Engineer: The target is a helix-turn-helix transcriptional regulator from Halobacteria: MQWLQSGRRRDLCVVLASAGELRGQQLKSQLESRYETRLEPRSFYDSLSALVEAGLVEKRTEGVHDVYVLTDDGEKRLREHYEWVRNCLEEGS

The starting minibinder is: SLKKEFKEILKKRIKELKKKKVYISEDEFKDWGADKLDELMEKRGIKKLSSKDEEKFAKMIAKAAKEYEEYVKKEEEEEEEEEEEN

Modelled complex:
Amino acid sequence: MQWLQSGRRRDLCVVLASAGELRGQQLKSQLESRYETRLEPRSFYDSLSALVEAGLVEKRTEGVHDVYVLTDDGEKRLREHYEWVRNCLEEGS
Amino acid sequence: SLKKEFKEILKKRIKELKKKKVYISEDEFKDWGADKLDELMEKRGIKKLSSKDEEKFAKMIAKAAKEYEEYVKKEEEEEEEEEEEN
């Protein structure tokens, strides 16, 4: 269950859904700011790579830079998760 | 030249990572390389590269990143073999 393996992967998708597309270091920096801590670089890039391999994030080349963008499937899964959370909170209250 | 200087920067980075035994991913190496190229261009007052030059630098970065990743994979395999021998 690659989608459910870590909250970091979910948060990566959230940031990309908000930003549109980002370079890897920009994405890492935004997560570090959100978590108020430094992320281990290899662990961060492993998480990003897993999303690309799962088809939830697309890596595009723009000149010498790679940029990352949420795929249609990634957005669909993120929205399904959001709906599940929202329904649980509304039904629980 | 920019190309020669950048090639030496990539080689130096690989040597530093090997010496310190700090292993980073291939994608991280590529992102670092692209950012370093931007930095070097800024120092030289170069605002843009031709599409042809961009392709050449992108290939240079990708080649260096792949060579580094092959080194990392080889080191990981040797570490696993040593653990199994005990």
């Amino acid at each position: 269950m690659q989608w459910l393996q870590s909250g970091r992967r979910r948060d990566l998708c959230v940031v990309l859904a908000s930003a549109g597309e980002l370079r890897g270091q920009q994405l890492k920096s935004q997560l570090e700011s959100r978590y108020e801590t430094r992320l281990e670089p290899r662990s961060f890039y492993d998480s990003l790579s897993a999303l690309v391999e799962a088809g939830l994030v697309e890596k595009r080349t723009e000149g010498v830079h790679d940029v990352y963008v949420l795929t249609d499937d990634g957005e669909k899964r993120l929205r399904e998760h959001y709906e599940w959370v929202r329904n649980c909170l509304e039904e629980g209250s | 030249s920019l190309k020669k200087e950048f090639k030496e920067i990539l080689k130096k980075r690989i040597k530093e990572l090997k010496k310190k035994k700090v292993y980073i991913s291939e994608d991280e190496f590529k992102d670092w390389g692209a950012d370093k190229l931007d930095e070097l261009m800024e120092k030289r007052g170069i605002k843009k590269l031709s599409s042809k030059d961009e392709e050449k630098f992108a290939k240079m970065i990708a080649k260096a990143a792949k060579e580094y990743e092959e080194y990392v994979k080889k080191e990981e395999e040797e570490e696993e073999e040593e653990e199994e021998e005990n």

Analyst: All structures and binding effects here are computed predictions, not experimental findings.

Engineer: Binder Ser25, in a loop, grazes target Tyr45. Does p.Ser25Tyr cost us anything in predicted binding?

Analyst: Yes, a great deal. The variant has no reliably modelled placement on the target, so contacts cannot explain the loss. The loop may lack room for an aromatic ring.

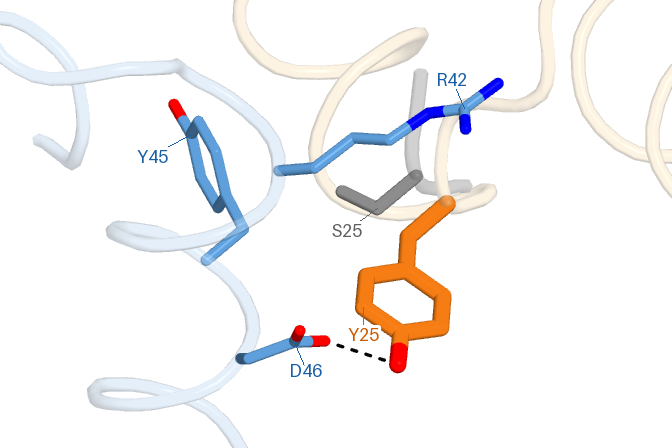
The p.Ser25Tyr edit, with the old side chain gray, the new one orange, and target Arg42, Tyr45 and Asp46 blue. These views use one predicted model apiece and draw its polar contacts as dashes; only those that persist from model to model count as bonds in the text.

Engineer: Binder Glu28 in helix 2 rests against target Pro41 and Tyr45, while Glu76 in helix 3 salt-bridges target Arg42. What happens to binding with p.Glu28Ile plus p.Glu76Asp?

Analyst: It likely falls sharply, and the predicted complex is uncertain. The shorter aspartate might miss Arg42, but either edit could be responsible.

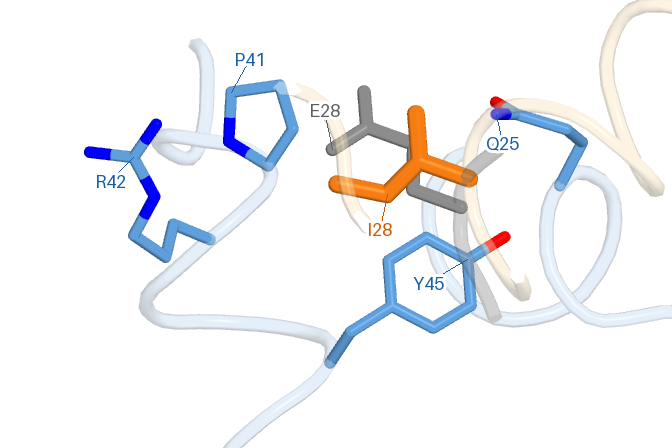
The p.Glu28Ile edit with target Gln25, Pro41, Arg42 and Tyr45.

Engineer: Binder Asp27 in helix 2 lies against target Tyr45 and salt-bridges Lys59, near the like-charged Asp66. Is the p.Asp27Glu variant predicted to be the better binder?

Analyst: No, predicted worse, with no dependable bound arrangement. The charge is unchanged, which suggests that side-chain length matters here.

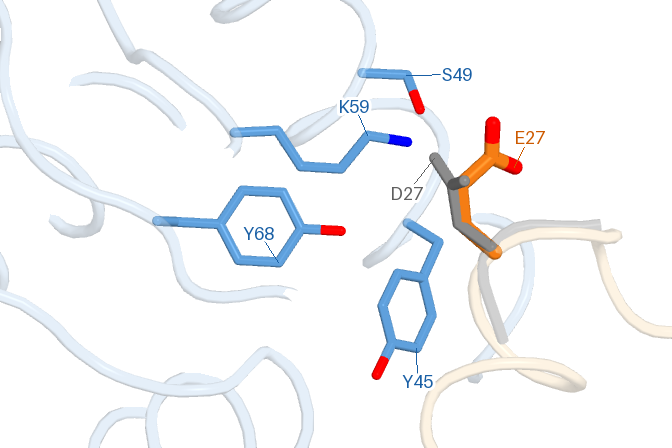
The p.Asp27Glu edit with target Tyr45, Ser49, Lys59 and Tyr68.

Engineer: Binder loop residue Ile24 has no lasting target contact, and Asp35 in helix 2 brushes target Arg23, Gln25 and His65. Which direction does affinity move with p.Ile24Gly plus p.Asp35Trp?

Analyst: Upward, in the prediction, so this becomes the parent. Gly24 grazes target Arg42, Trp35 brushes His65, and the backbone of binder Tyr23 gains a hydrogen bond to Arg42. Glycine's flexibility may permit that bond, though this variant cannot separate the edits.

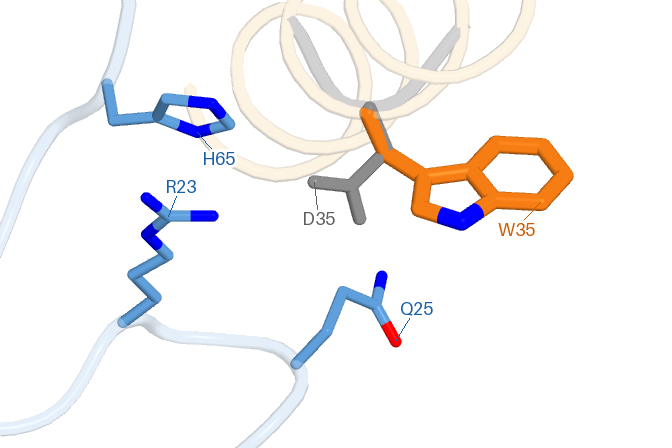
The p.Asp35Trp edit with target Arg23, Gln25 and His65.

Engineer: Binder Asp31 in helix 2 presses against target Tyr45 and hydrogen-bonds to it, close to target Asp66. Could p.Asp31Ile cost the binder some of its grip?

Analyst: Yes, the predicted grip loosens greatly, and no clear binding mode emerges. Isoleucine's side chain cannot hydrogen-bond, which probably outweighs any relief from repulsion by Asp66.

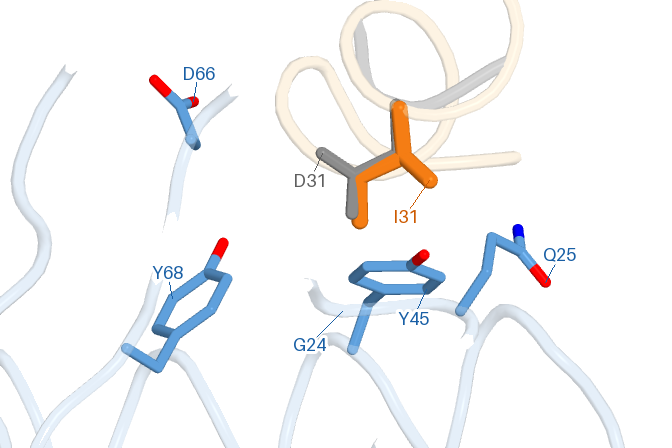
The p.Asp31Ile variant overlaid on the parent's pose, with target Gln25, Tyr45, Asp66 and Tyr68.

Engineer: Binder Trp32 in helix 2 makes no consistent target contact. Does p.Trp32Phe cost us anything in binding?

Analyst: Yes, predicted binding drops. Phe32 skims target Gln25, binder Glu28 meets target Pro41, and binder Ile61 meets target Val64. Those gains do not explain the drop; perhaps the larger ring supports the binder's own fold.

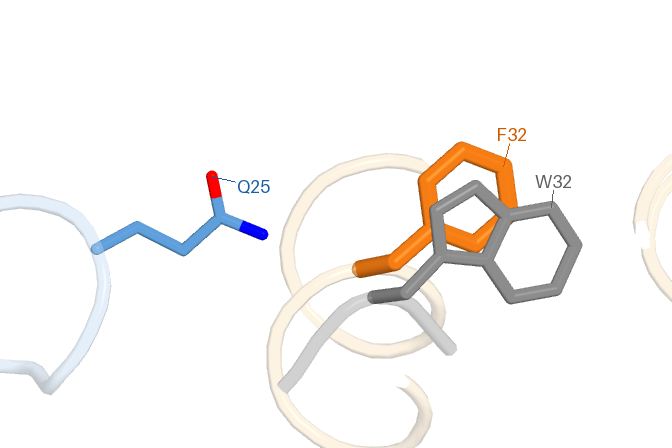
The p.Trp32Phe edit with target Gln25.

Engineer: Binder Ala34 in helix 2 nestles against target Val64 and His65. What happens to binding in the p.Ala34Leu variant?

Analyst: It is expected to fall steeply, and the binder's placement becomes uncertain. Alanine's methyl group probably fills a space too tight for leucine.

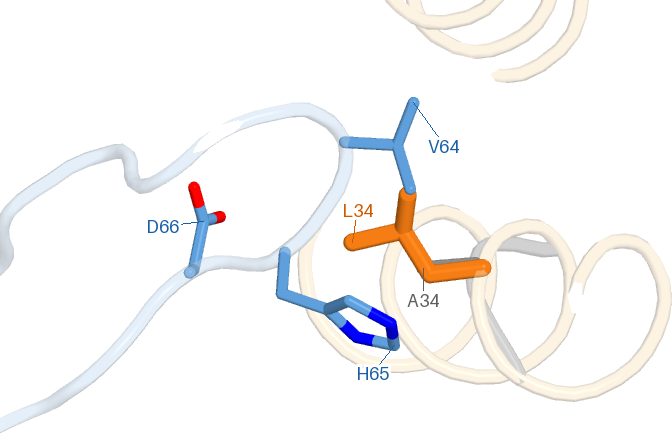
The p.Ala34Leu variant overlaid on the parent's pose, with target Val64, His65 and Asp66.

Engineer: The parent still has Asp31 hydrogen-bonded to target Tyr45. Is the p.Asp31Leu variant predicted to be the better binder?

Analyst: No, predicted far worse, without a trustworthy complex. Leucine suits helices better than isoleucine yet also loses heavily, pointing to the missing carboxylate as the likely problem.

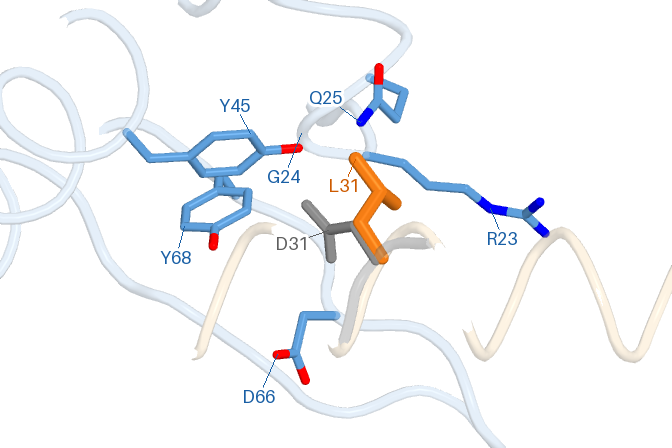
The p.Asp31Leu variant overlaid on the parent's pose, with target Arg23, Gln25, Tyr45 and Asp66.

Engineer: Gly24 in the binder's loop lightly touches target Arg42. Which direction does affinity move with p.Gly24Ser?

Analyst: Downward, as modelled. Ser24 has no lasting target contact, and binder Tyr23 loses its backbone bond to Arg42, although binder Glu28 picks up target Pro41. That bond is absent with both isoleucine and serine, suggesting it needs a loop shape that glycine allows.

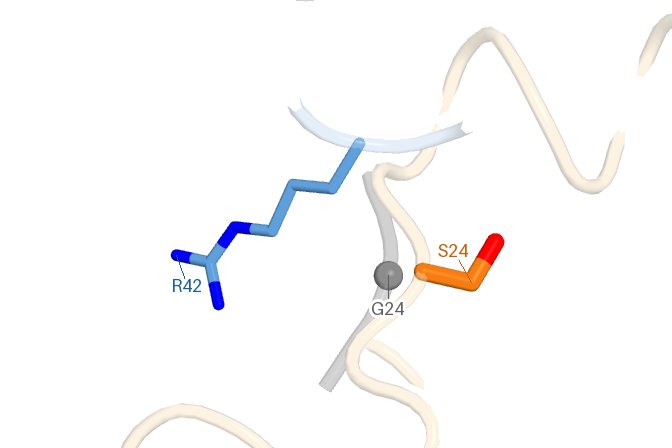
The p.Gly24Ser edit with target Arg42.

Engineer: Binder Lys30 in helix 2 salt-bridges target Asp66, near the target's positive Lys59. Could p.Lys30Arg cost the binder some of its grip?

Analyst: No, the predicted grip tightens, and this becomes the parent. Arg30 keeps the same neighbours, while binder Ile61 gains contact with target Val64. Arginine's broad charged group may pair better with Asp66 and help seat the binder.

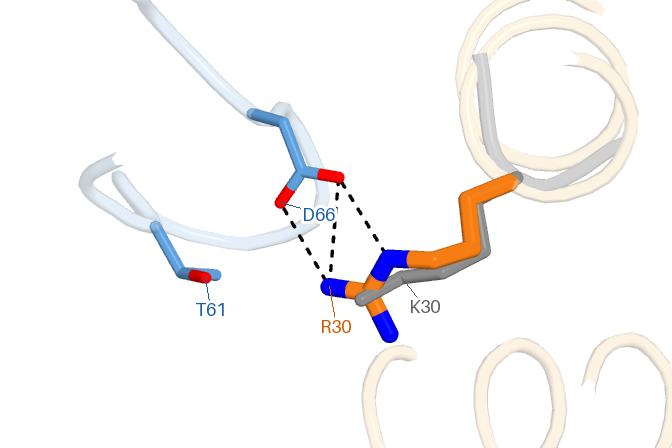
The p.Lys30Arg edit with target Thr61 and Asp66.

Engineer: Binder Asp27 still touches target Tyr45 and pairs with Lys59. Does p.Asp27Ile cost us anything in binding?

Analyst: Yes, computed binding weakens. Ile27 lies against target Tyr45, Leu48 and Ser49, but the salt bridge is gone. Together with the glutamate result, this suggests the site needs both negative charge and a short reach.

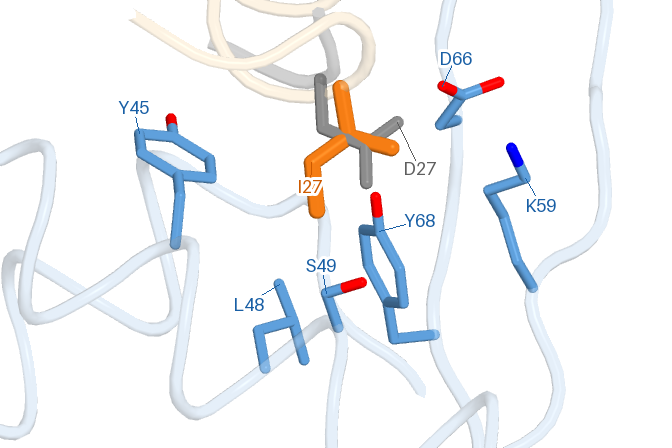
The p.Asp27Ile edit with target Tyr45, Leu48, Ser49 and Lys59.

Engineer: Binder Ala58 in helix 3 sits against target Val64. What happens to binding in the p.Ala58Leu variant?

Analyst: It is predicted to stay about level, so the parent stands. Leu58 reaches target Thr61 as well as Val64, but binder Ile61 loses its contact with Val64. The site seems to accept extra bulk without rewarding it.

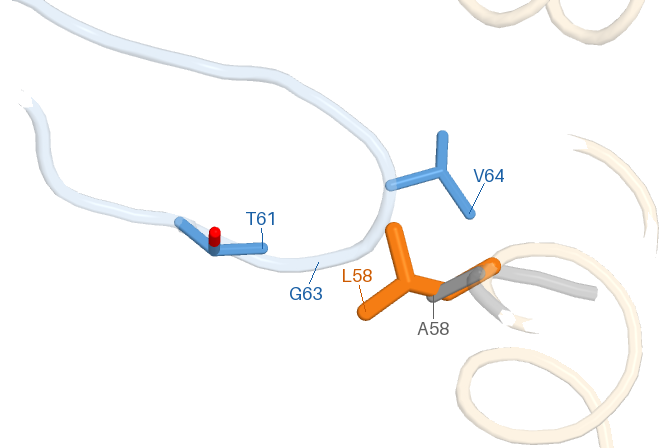
The p.Ala58Leu edit with target Thr61, Gly63 and Val64.

Engineer: Binder Glu8 in helix 1 has no regular contact with the target. Is the p.Glu8Lys variant predicted to be the better binder?

Analyst: No, predicted comparable, and it is not kept. Lys8 also sits away from the target, probably too far for the charge reversal to matter.

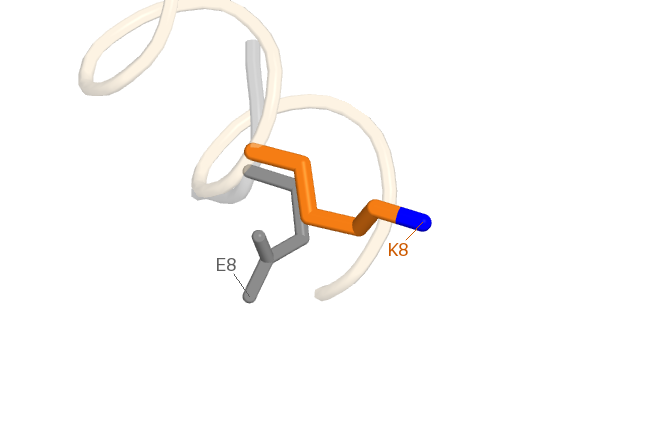
The p.Glu8Lys edit, with no target residue close enough to draw.

Engineer: Binder Trp35 in helix 2 just brushes target His65. Which direction does affinity move with p.Trp35Asn?

Analyst: Upward, by prediction, making this the parent. Asn35 lightly touches target Arg23, Gln25 and His65. Such faint contacts explain little, but a small polar side chain may suit this polar patch better than a bulky ring. Tryptophan may simply have come along with a useful Gly24.

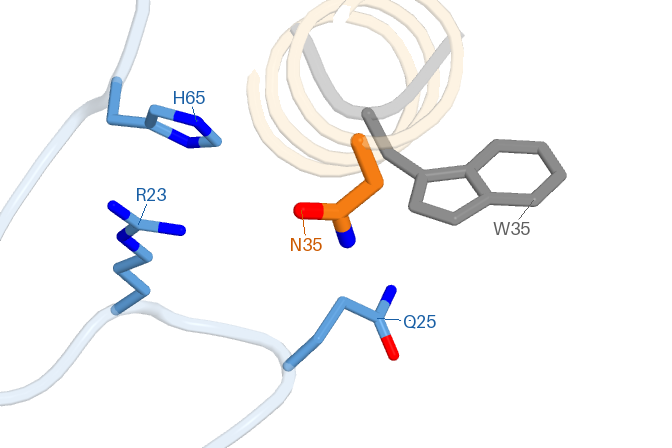
The p.Trp35Asn edit with target Arg23, Gln25 and His65.

Engineer: Binder Lys15 in helix 1 has no persistent target partner. Could p.Lys15Ala cost the binder some of its grip?

Analyst: No, the modelled grip stays much as before, and the parent is unchanged. Ala15 has no partner either, consistent with this position lying outside the interface.

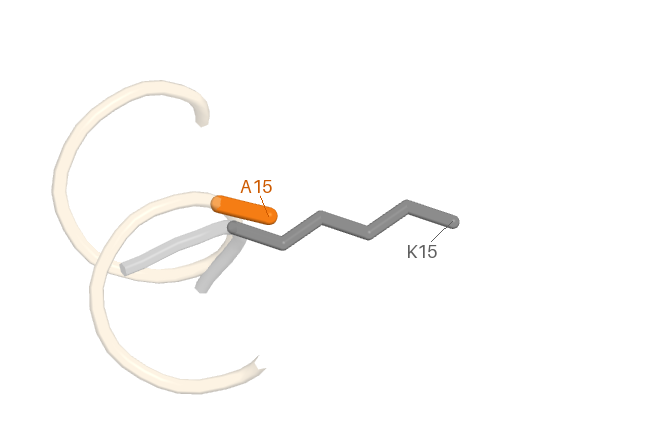
The p.Lys15Ala edit, with no target residue close enough to draw.

Engineer: Binder Ala34 still rests on target Val64 and His65. Does p.Ala34Trp cost us anything in binding?

Analyst: Yes, the predicted loss is large, with no convincing bound structure. As with leucine, the added bulk probably keeps helix 2 from approaching this target loop.

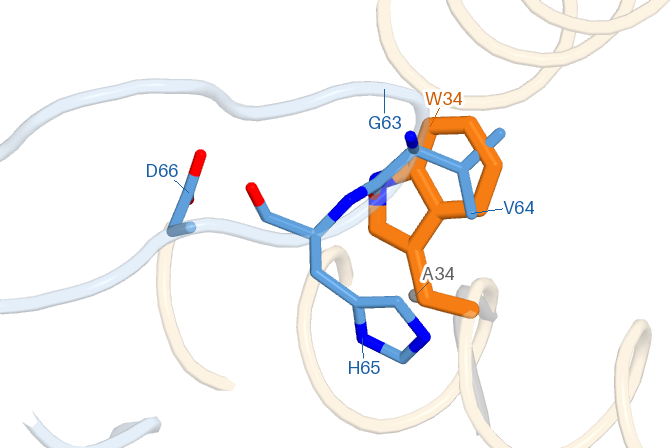
The p.Ala34Trp variant overlaid on the parent's pose, with target Gly63, Val64, His65 and Asp66.

Engineer: Binder loop residue Tyr23 hydrogen-bonds to target Arg42 through its backbone. What happens to binding in the p.Tyr23Leu variant?

Analyst: It is expected to stay about the same, so tyrosine remains. Leu23 makes the same bond, presumably because a backbone interaction does not need the ring.

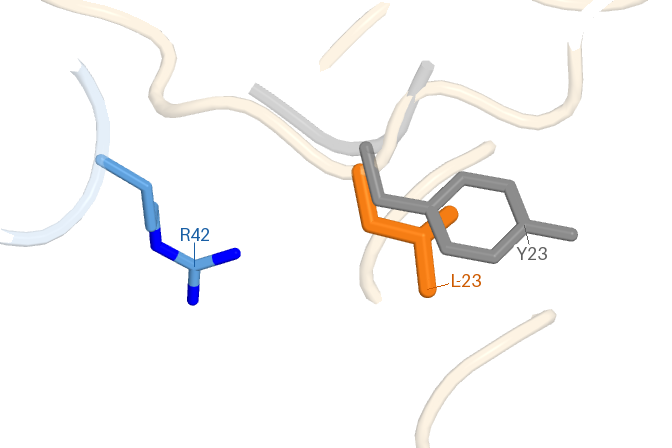
The p.Tyr23Leu edit with target Arg42.

Engineer: In binder helix 3, Glu54 lies against target Gly63, and Ala58 against target Val64. Is the variant with p.Glu54Thr and p.Ala58Leu predicted to be the better binder?

Analyst: No, predicted comparable, and neither edit is kept. Thr54 still meets Gly63, while Leu58 touches target Thr61 and Val64. Since p.Ala58Leu alone is also about neutral, position 54 probably does not need its charge.

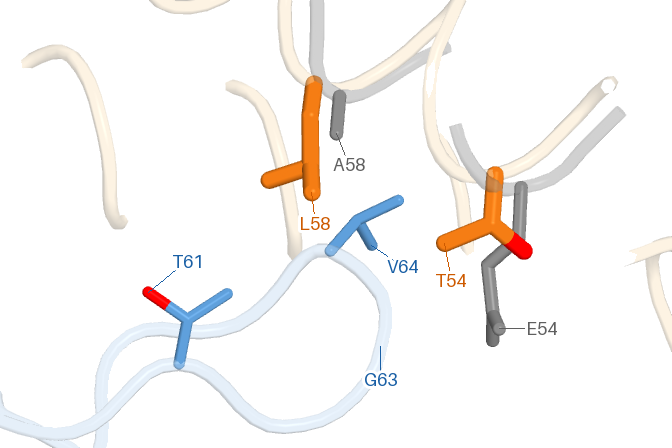
The p.Ala58Leu and p.Glu54Thr edits with target Thr61, Gly63 and Val64.

Engineer: Which design comes out best overall?

Analyst: The parent carrying p.Ile24Gly, p.Lys30Arg and p.Asp35Asn relative to the start. It is predicted to bind far better than the starting design, with a confidently modelled interface. Its sequence is: SLKKEFKEILKKRIKELKKKKVYGSEDEFRDWGANKLDELMEKRGIKKLSSKDEEKFAKMIAKAAKEYEEYVKKEEEEEEEEEEEN

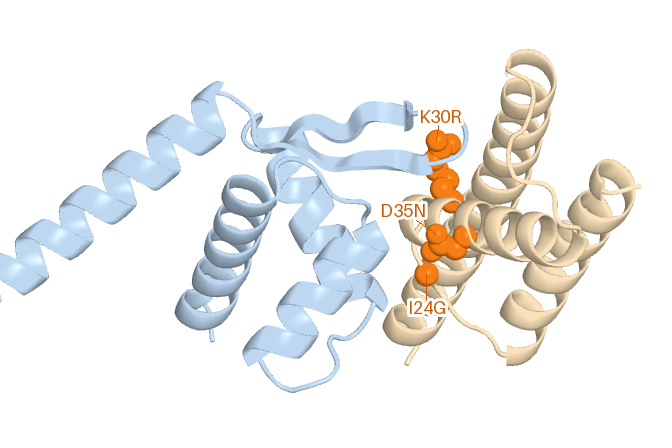
The whole final complex, with the target pale blue, the binder pale orange and side chains that differ from the start as orange spheres.

Engineer: What does this target want from a binder?

Analyst: The predictions favor an interface carried by binder helix 2, with closely fitted polar side chains. Asp27 pairs with target Lys59, Asp31 hydrogen-bonds to target Tyr45, and arginine is preferred to lysine at binder position 30, opposite target Asp66. Binder Ala34 appears to need its small size against target Val64 and His65. At binder position 35, asparagine is favored over tryptophan, though no variant compares it directly with aspartate. In the binder's loop, glycine at 24 seems to let the neighbouring backbone reach target Arg42.

Around these, binder Leu37, Ala58 and Ile61 gather on target Val64, binder Asp38 engages target Arg23 and His65, and binder Glu76 pairs with target Arg42, although their individual contributions are not established.

The predictions argue against bulk at binder position 34, hydrophobic replacements for Asp27 or Asp31, a longer acid at 27, serine at 24, tyrosine at 25, phenylalanine at 32, and combining isoleucine at 28 with aspartate at 76. The edits tried at 8, 15, 23, 54 and 58 change little. Extra contact alone does not ensure better predicted binding; matching each site's size and charge appears to matter more.